Shaping a minibinder against a gammaproteobacterial aminopeptidase

A site made largely of loops poses an awkward chemical problem: its exposed backbone groups and charged side chains are well served by water, and a binder must replace the hydrogen bonds it displaces. This site, on an aminopeptidase from Gammaproteobacteria, mixed such loops with helical residues and offered several arginines alongside a few nonpolar side chains.

The target sequence, possibly a single domain of the enzyme, was: MRKDKQKVIGEPMSDEQVAAFLNARPYADESVEQHILTRAYRGLRIEDFERFLVMFKAEGYDLNATDREGKTFLDTVRQHSRGEEYVAALEAAGAR

The starting binder, 70 residues long, was: NEEEEELDGYSKREVRELRRILRILLRKAEEQGNERAAEAVRELLRQIRQGFVPPGIEWMIRQIREALAQ

All structures and binding outcomes here came from computation, and none was measured. At each step, a script introduced one or more mutations into the running best, which at first was the starting binder.

Step 1 combined p.Asp8Glu, p.Arg36Glu, p.Val53Phe and p.Arg62Tyr. Binder Asp8 had rested against target His80 and hydrogen-bonded to the backbone of target Ser81. Binder Arg36 had lain against target Gln6 and Val8, binder Arg62 had bonded to the backbone of target Gly43, and binder Val53 had no lasting partner. The variant ranked far worse, and it could not be placed reliably on the target, so contacts could not identify the cause.

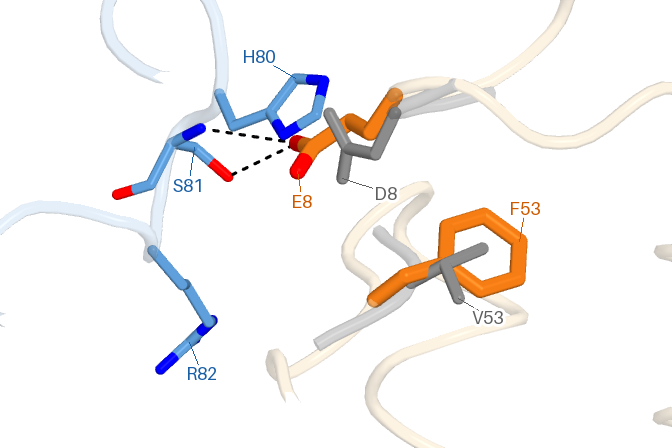
Binder mutations p.Asp8Glu and p.Val53Phe, with old side chains in gray, new ones in orange, and target His80, Ser81 and Arg82 in blue. In every panel, a dashed line is a polar contact in that particular model; the text follows the consensus of the predictions, so the two can differ.

Step 2 introduced p.Arg36Phe, p.Ala37Tyr and p.Pro55Trp. Binder Arg36 had touched target Gln6 and Val8, binder Ala37 had grazed that valine, and binder Pro55 had nestled among target Tyr41, Arg82 and Tyr86. The set was predicted to be strongly deleterious, and no dependable binding arrangement emerged. Tryptophan may have been too bulky for the space a compact proline filled, although that mutation was not tested alone.

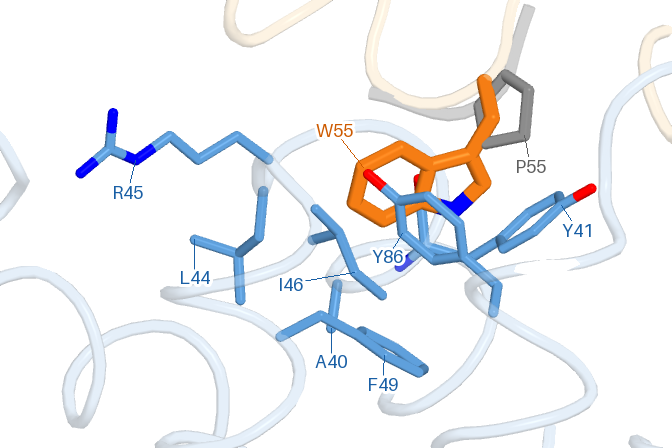
Binder p.Pro55Trp, laid onto the earlier design's pose, with target residues including Tyr41, Leu44 and Tyr86.

Step 3 made only p.Arg36Gly, removing the side chain that had leaned on target Gln6 and Val8. It was predicted to be neutral. Glycine kept no regular contact with the target, which suggested that the arginine's packing contributed little in this design.

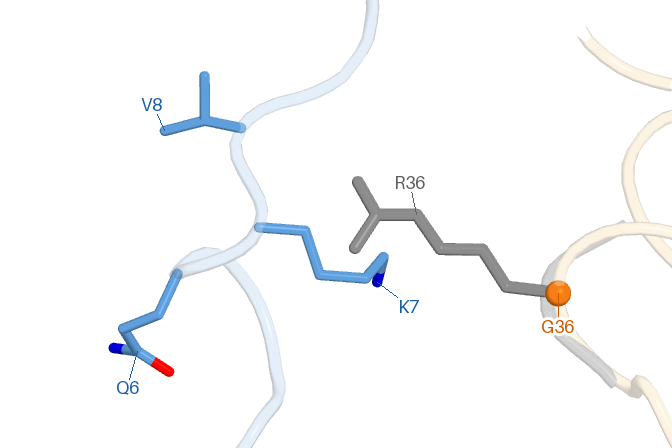
Binder p.Arg36Gly beside target Gln6, Lys7 and Val8.

Step 4 joined p.Tyr10Lys, p.Arg36Tyr and p.Phe52His. The original residues had packed against, respectively, target Arg42, target Gln6 and Val8, and target Ser81. Predicted affinity was much lower, and the binder's position became uncertain. A lysine beside the target's arginine could have traded aromatic packing for charge repulsion, but the other mutations remained suspects.

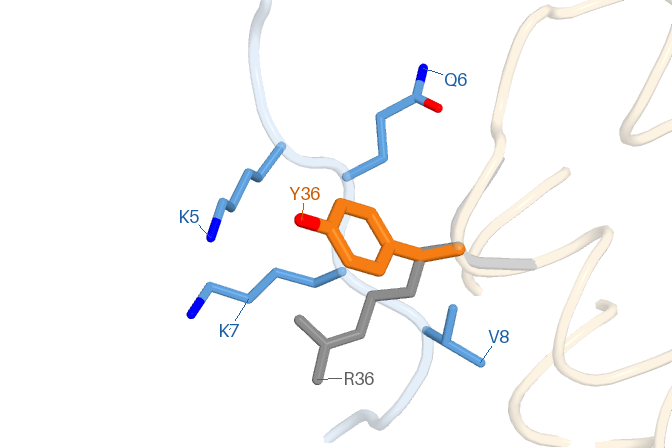
Binder p.Arg36Tyr, laid onto the earlier design's pose, beside target Lys5 through Val8.

Step 5 tried p.Asp8His, p.Glu58Gln and p.Trp59Lys. Binder Asp8 had engaged target His80 and Ser81, and binder Glu58 had met target Arg42 through packing and a bond between backbones. Binder Trp59 had covered target Ile9, Gly43, Leu44 and Arg45. The variant came out far behind in the prediction, with no trustworthy placement. Plausibly, lysine could not replace a broad ring and brought positive charge too near target Arg45, though its share of the loss was unknown.

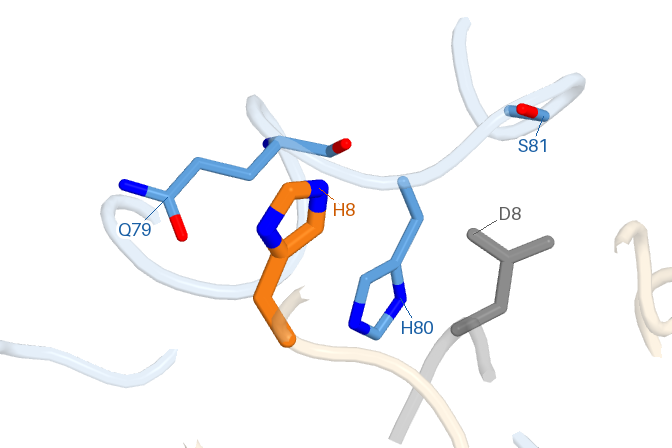
Binder p.Asp8His, laid onto the earlier design's pose, near target Gln79, His80 and Ser81.

Step 6 comprised p.Glu14Gln, p.Gln32Arg, p.Gln47Tyr and p.Gln63Thr. Binder Glu14 had formed a salt bridge with target Arg42. Among the binder's glutamines, Gln32 had no regular partner, Gln47 had brushed target Arg82, and Gln63 had skimmed target Val8 through Glu11. The combination ranked worse, and its contacts could not be assigned. Neutralizing the salt bridge's acidic partner was one likely contributor.

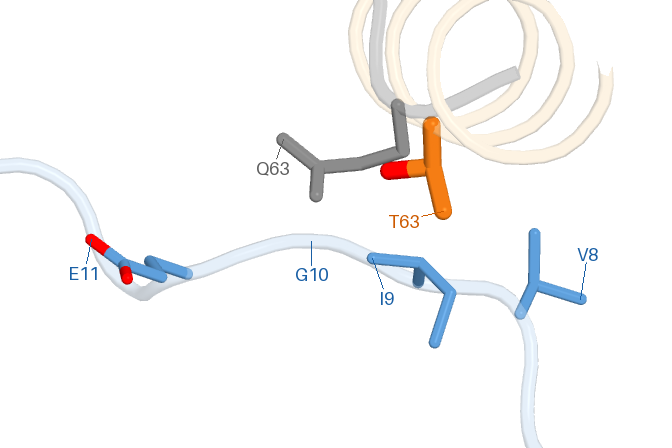
Binder p.Gln63Thr alongside target Val8, Ile9, Gly10 and Glu11.

Step 7 brought together p.Asp8Glu, p.Glu58Gly, p.Arg62Tyr and p.Glu66Arg. Binder Asp8 had contacted target His80 and Ser81, binder Glu58 and Arg62 had bonded to the target backbone at Arg42 and Gly43, respectively, and binder Glu66 had no stable contact. The variant ranked about level with the running best and was not kept. Binder Glu8 hydrogen-bonded to target His80 and Ser81, and binder Gly58 preserved the backbone bond, which needed no side chain. Binder Tyr62 only grazed target Gln17, while binder Arg66 formed a salt bridge with target Glu11. Gains and losses may have cancelled.

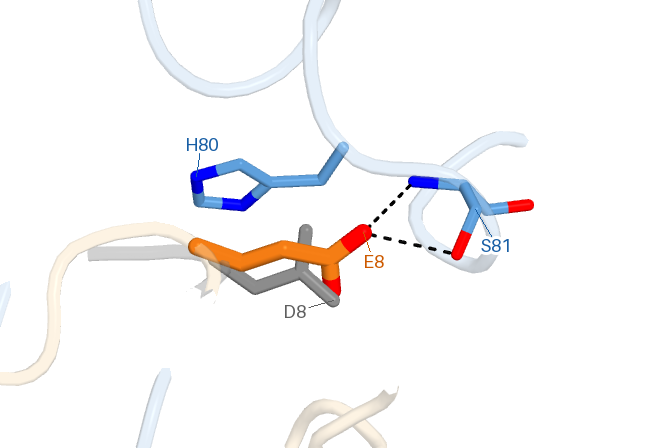
Binder p.Asp8Glu next to target His80 and Ser81.

Step 8 tested p.Arg62Leu, replacing the arginine that had bonded to the backbone of target Gly43. The mutation was expected to reduce affinity, and it left no reliable model of the complex. A leucine side chain cannot donate that hydrogen bond, which may have mattered. Step 7 had lost the same bond without net cost, perhaps because tyrosine suited the position better or its companion mutations compensated.

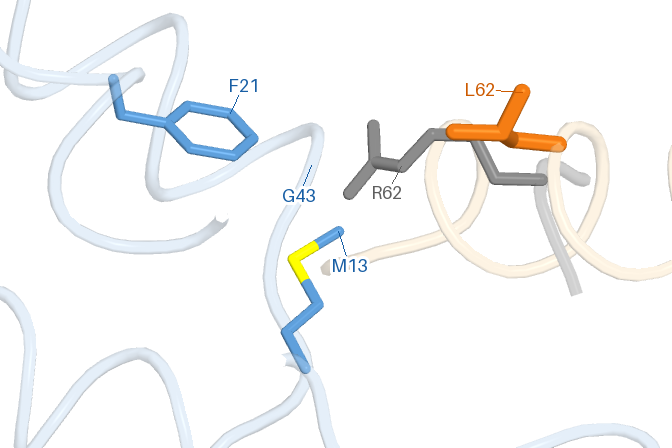
Binder p.Arg62Leu with target Met13, Phe21 and Gly43.

Step 9 made p.Glu14Asp in the residue that had paired with target Arg42. It was predicted to be deleterious, and the binding geometry was unresolved. Aspartate kept the charge but was one methylene shorter, so the salt bridge probably depended on reach as well as charge.

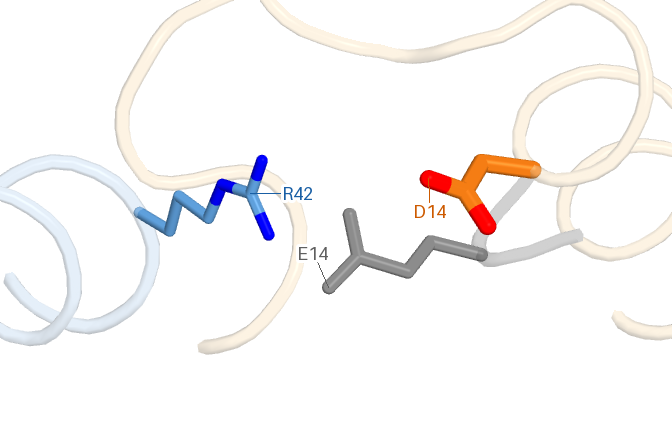
Binder p.Glu14Asp with target Arg42.

Step 10 introduced p.Asn34His in a binder loop, where asparagine had rested against target Gln6. The mutation was expected to enhance affinity, and the variant became the running best. Histidine retained that packing and hydrogen-bonded to the backbone of target Lys5 and Lys7. The backbones of binder Gly33 and Glu35 also bonded to target Gln6, and binder Met60 settled against target Ile9. The imidazole ring, able to donate and accept hydrogen bonds, apparently helped align the two loops.

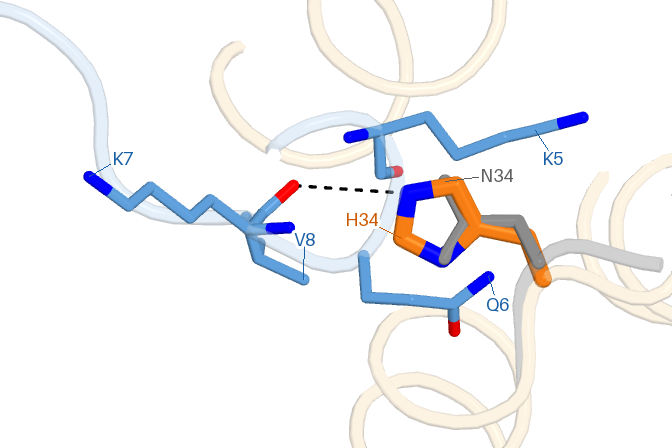
Binder p.Asn34His beside target Lys5, Gln6, Lys7 and Val8.

Step 11 applied p.Gln32Glu, p.His34Ser and p.Trp59Thr. Binder Gln32 had no consistent partner, binder His34 had engaged target Lys5 through Lys7, and binder Trp59 had covered target Ile9, Leu44 and Arg45. The variant ranked far worse and lacked a credible placement. Both contacting side chains had shrunk, probably sacrificing loop bonds and aromatic packing, but their effects could not be separated.

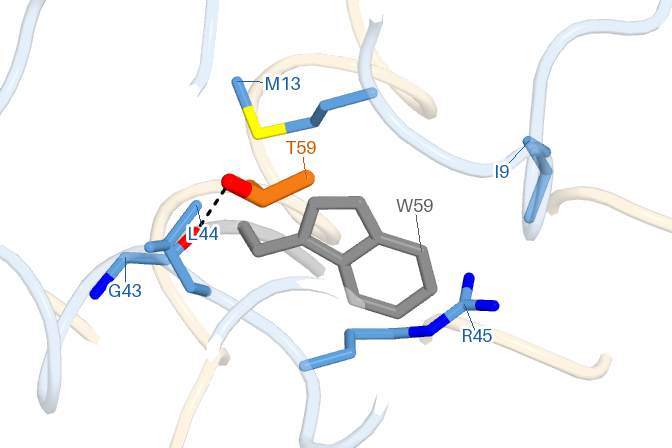
Binder p.Trp59Thr among target Ile9, Met13, Gly43, Leu44 and Arg45.

Step 12 made p.Ile24Arg in the binder's first helix, where isoleucine had no sustained target contact. Predicted affinity was essentially unchanged, and the mutation was not retained. Arginine likewise found no partner. The bond from binder His34 to target Lys7 disappeared, suggesting that it was dispensable.

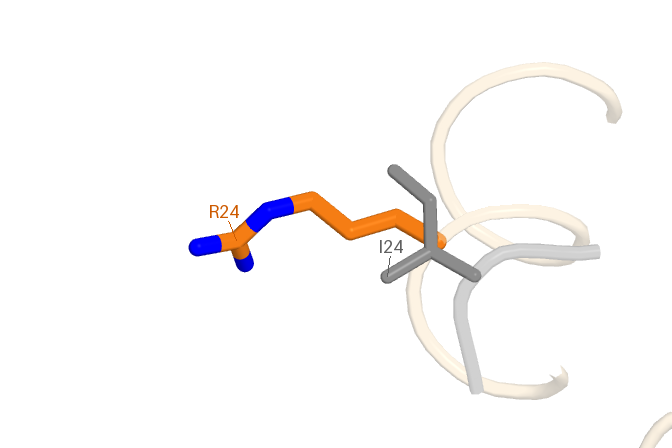
Binder p.Ile24Arg, with no target residue close enough to be drawn.

Step 13 combined p.Gln47Met, p.Phe52Gln and p.Trp59Tyr. In the running best, Gln47 had no persistent contact, Phe52 had lain against target Ser81 and Arg82, and binder Trp59 had covered target Ile9, Leu44 and Arg45. The set came out ahead in the prediction, and all three mutations were carried forward. Binder Met47 reached target Arg82, while binder Gln52 kept the earlier packing and hydrogen-bonded to that arginine. Binder Tyr59 covered the tryptophan's partners plus target Gly43, and bonded to the backbone of target Gly10 and Glu11. Elsewhere, binder Glu58 gained a salt bridge with target Arg39 and binder Gln63 bonded to the backbone of target Glu11, although the binder's His34 loop lost some contacts. Adding polar groups while preserving packing probably suited these exposed loops, but no single mutation could be credited.

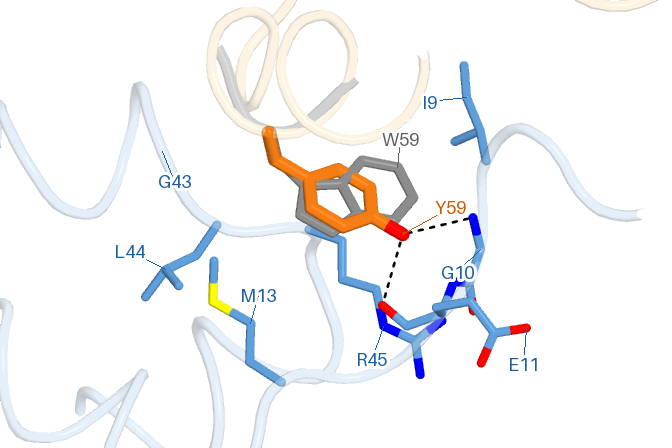
Binder p.Trp59Tyr with target Ile9 through Glu11, Met13, and Gly43 through Arg45.

Step 14 tried p.Ile57Phe, p.Arg62Gln, p.Glu66Arg and p.Gln70Ser. Binder Ile57 had shared a backbone hydrogen bond with target Arg42, binder Arg62 had bonded to target Gly43, and binder Glu66 and Gln70 had no regular partners. The combination was predicted to be beneficial and became the running best. Binder Phe57 kept the backbone bond, binder Gln62 and Arg66 merely brushed target Met13 and Glu11, respectively, and binder Ser70 stayed free. New packing linked binder Asp8, Pro54 and Pro55 to target Ser81, Arg82 and Gly83, respectively, while binder Met47 left target Arg82. The mutated residues' own contacts did not explain the gain, and a subtle reseating of the binder may have contributed.

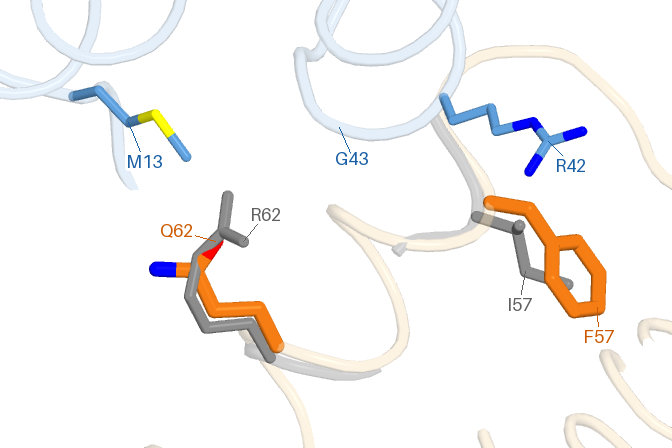
Binder p.Ile57Phe and p.Arg62Gln near target Met13, Arg42 and Gly43.

Step 15 introduced p.Glu6Val, p.Arg36Glu, p.Ala40Leu and p.Gln62Arg. Binder Glu6 had no stable contact, binder Arg36 had by now bonded to the backbone of target Gln6, and binder Ala40 and Gln62 had grazed target Ile9 and Met13, respectively. The set was predicted to be neutral and was not adopted. Binder Val6 stayed free, binder Glu36 and Leu40 met target Val8, and binder Arg62 regained its bond to target Gly43. However, binder Tyr59 lost contact with target Ile9 and Gly10, which may have offset those gains.

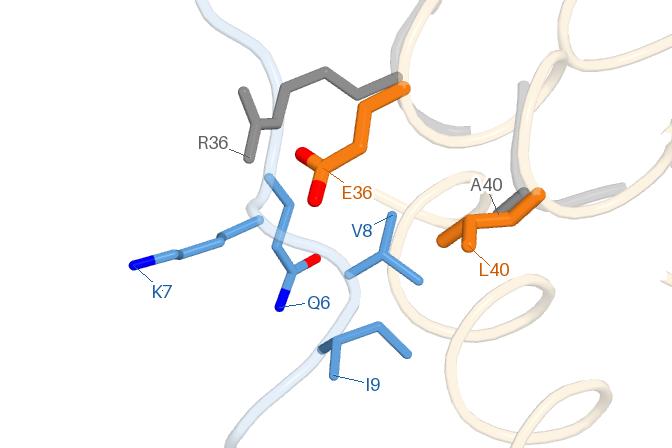
Binder p.Arg36Glu and p.Ala40Leu beside target Gln6 through Ile9.

Step 16 combined p.Arg36Gly, p.Phe57Ile and p.Gln62Arg. Binder Arg36 and Phe57 had bonded to the target backbone at Gln6 and Arg42, respectively, and binder Gln62 had lightly touched target Met13. Predicted affinity was lower. Binder Gly36 only skimmed target Val8, binder Ile57 kept the backbone bond, and binder Arg62 again bonded to target Gly43. The packing gained in step 14 by binder Asp8, Pro54 and Pro55 vanished. Because the other two mutations had appeared in neutral variants, suspicion fell on losing phenylalanine, although no variant isolated that change.

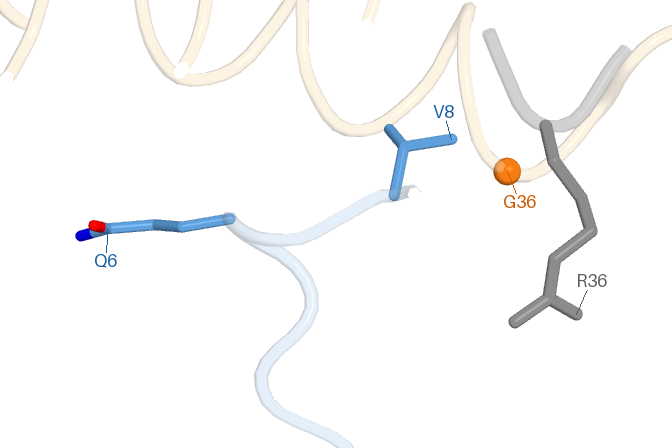
Binder p.Arg36Gly near target Gln6 and Val8.

The overall best was the design from step 14, which ranked far better than the start and had a confidently predicted interface. It carried p.Asn34His, p.Gln47Met, p.Phe52Gln, p.Ile57Phe, p.Trp59Tyr, p.Arg62Gln, p.Glu66Arg and p.Gln70Ser.

Its sequence was: NEEEEELDGYSKREVRELRRILRILLRKAEEQGHERAAEAVRELLRMIRQGQVPPGFEYMIQQIRRALAS

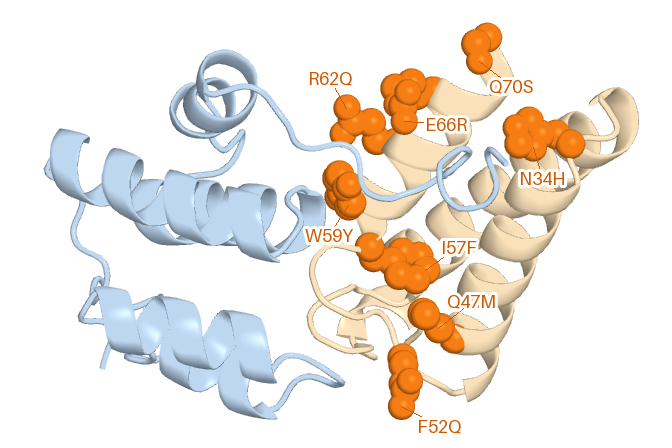
The whole final complex, with the target in pale blue, the binder in pale orange, and side chains that differ from the start as orange spheres.

The predictions favored a binder built around target Arg42, with binder Tyr10 supplying a ring for packing and binder Glu14 a sufficiently long acidic side chain. Binder residues 56 to 59 paired their backbone with that of target Tyr41 and Arg42. Along target His80 through Tyr86, the favored design used an acidic residue at binder position 8, a polar glutamine at 52 and compact prolines at 54 and 55. It placed an aromatic ring capable of hydrogen bonding at binder position 59, bonded binder Gln63 to the backbone of target Glu11, and covered target Val8 and Ile9 with the binder's nonpolar Met60, Ile64 and Ala67. Histidine at binder position 34 was the only change predicted to help on its own, though its contacts later faded, and support for phenylalanine at 57 was indirect. The predictions argued against shortening binder Glu14 or putting leucine at 62 and, on evidence from combined mutations only, against neutralizing position 14 or placing lysine at 10, a bulky residue at 55, or a small or positively charged one at 59.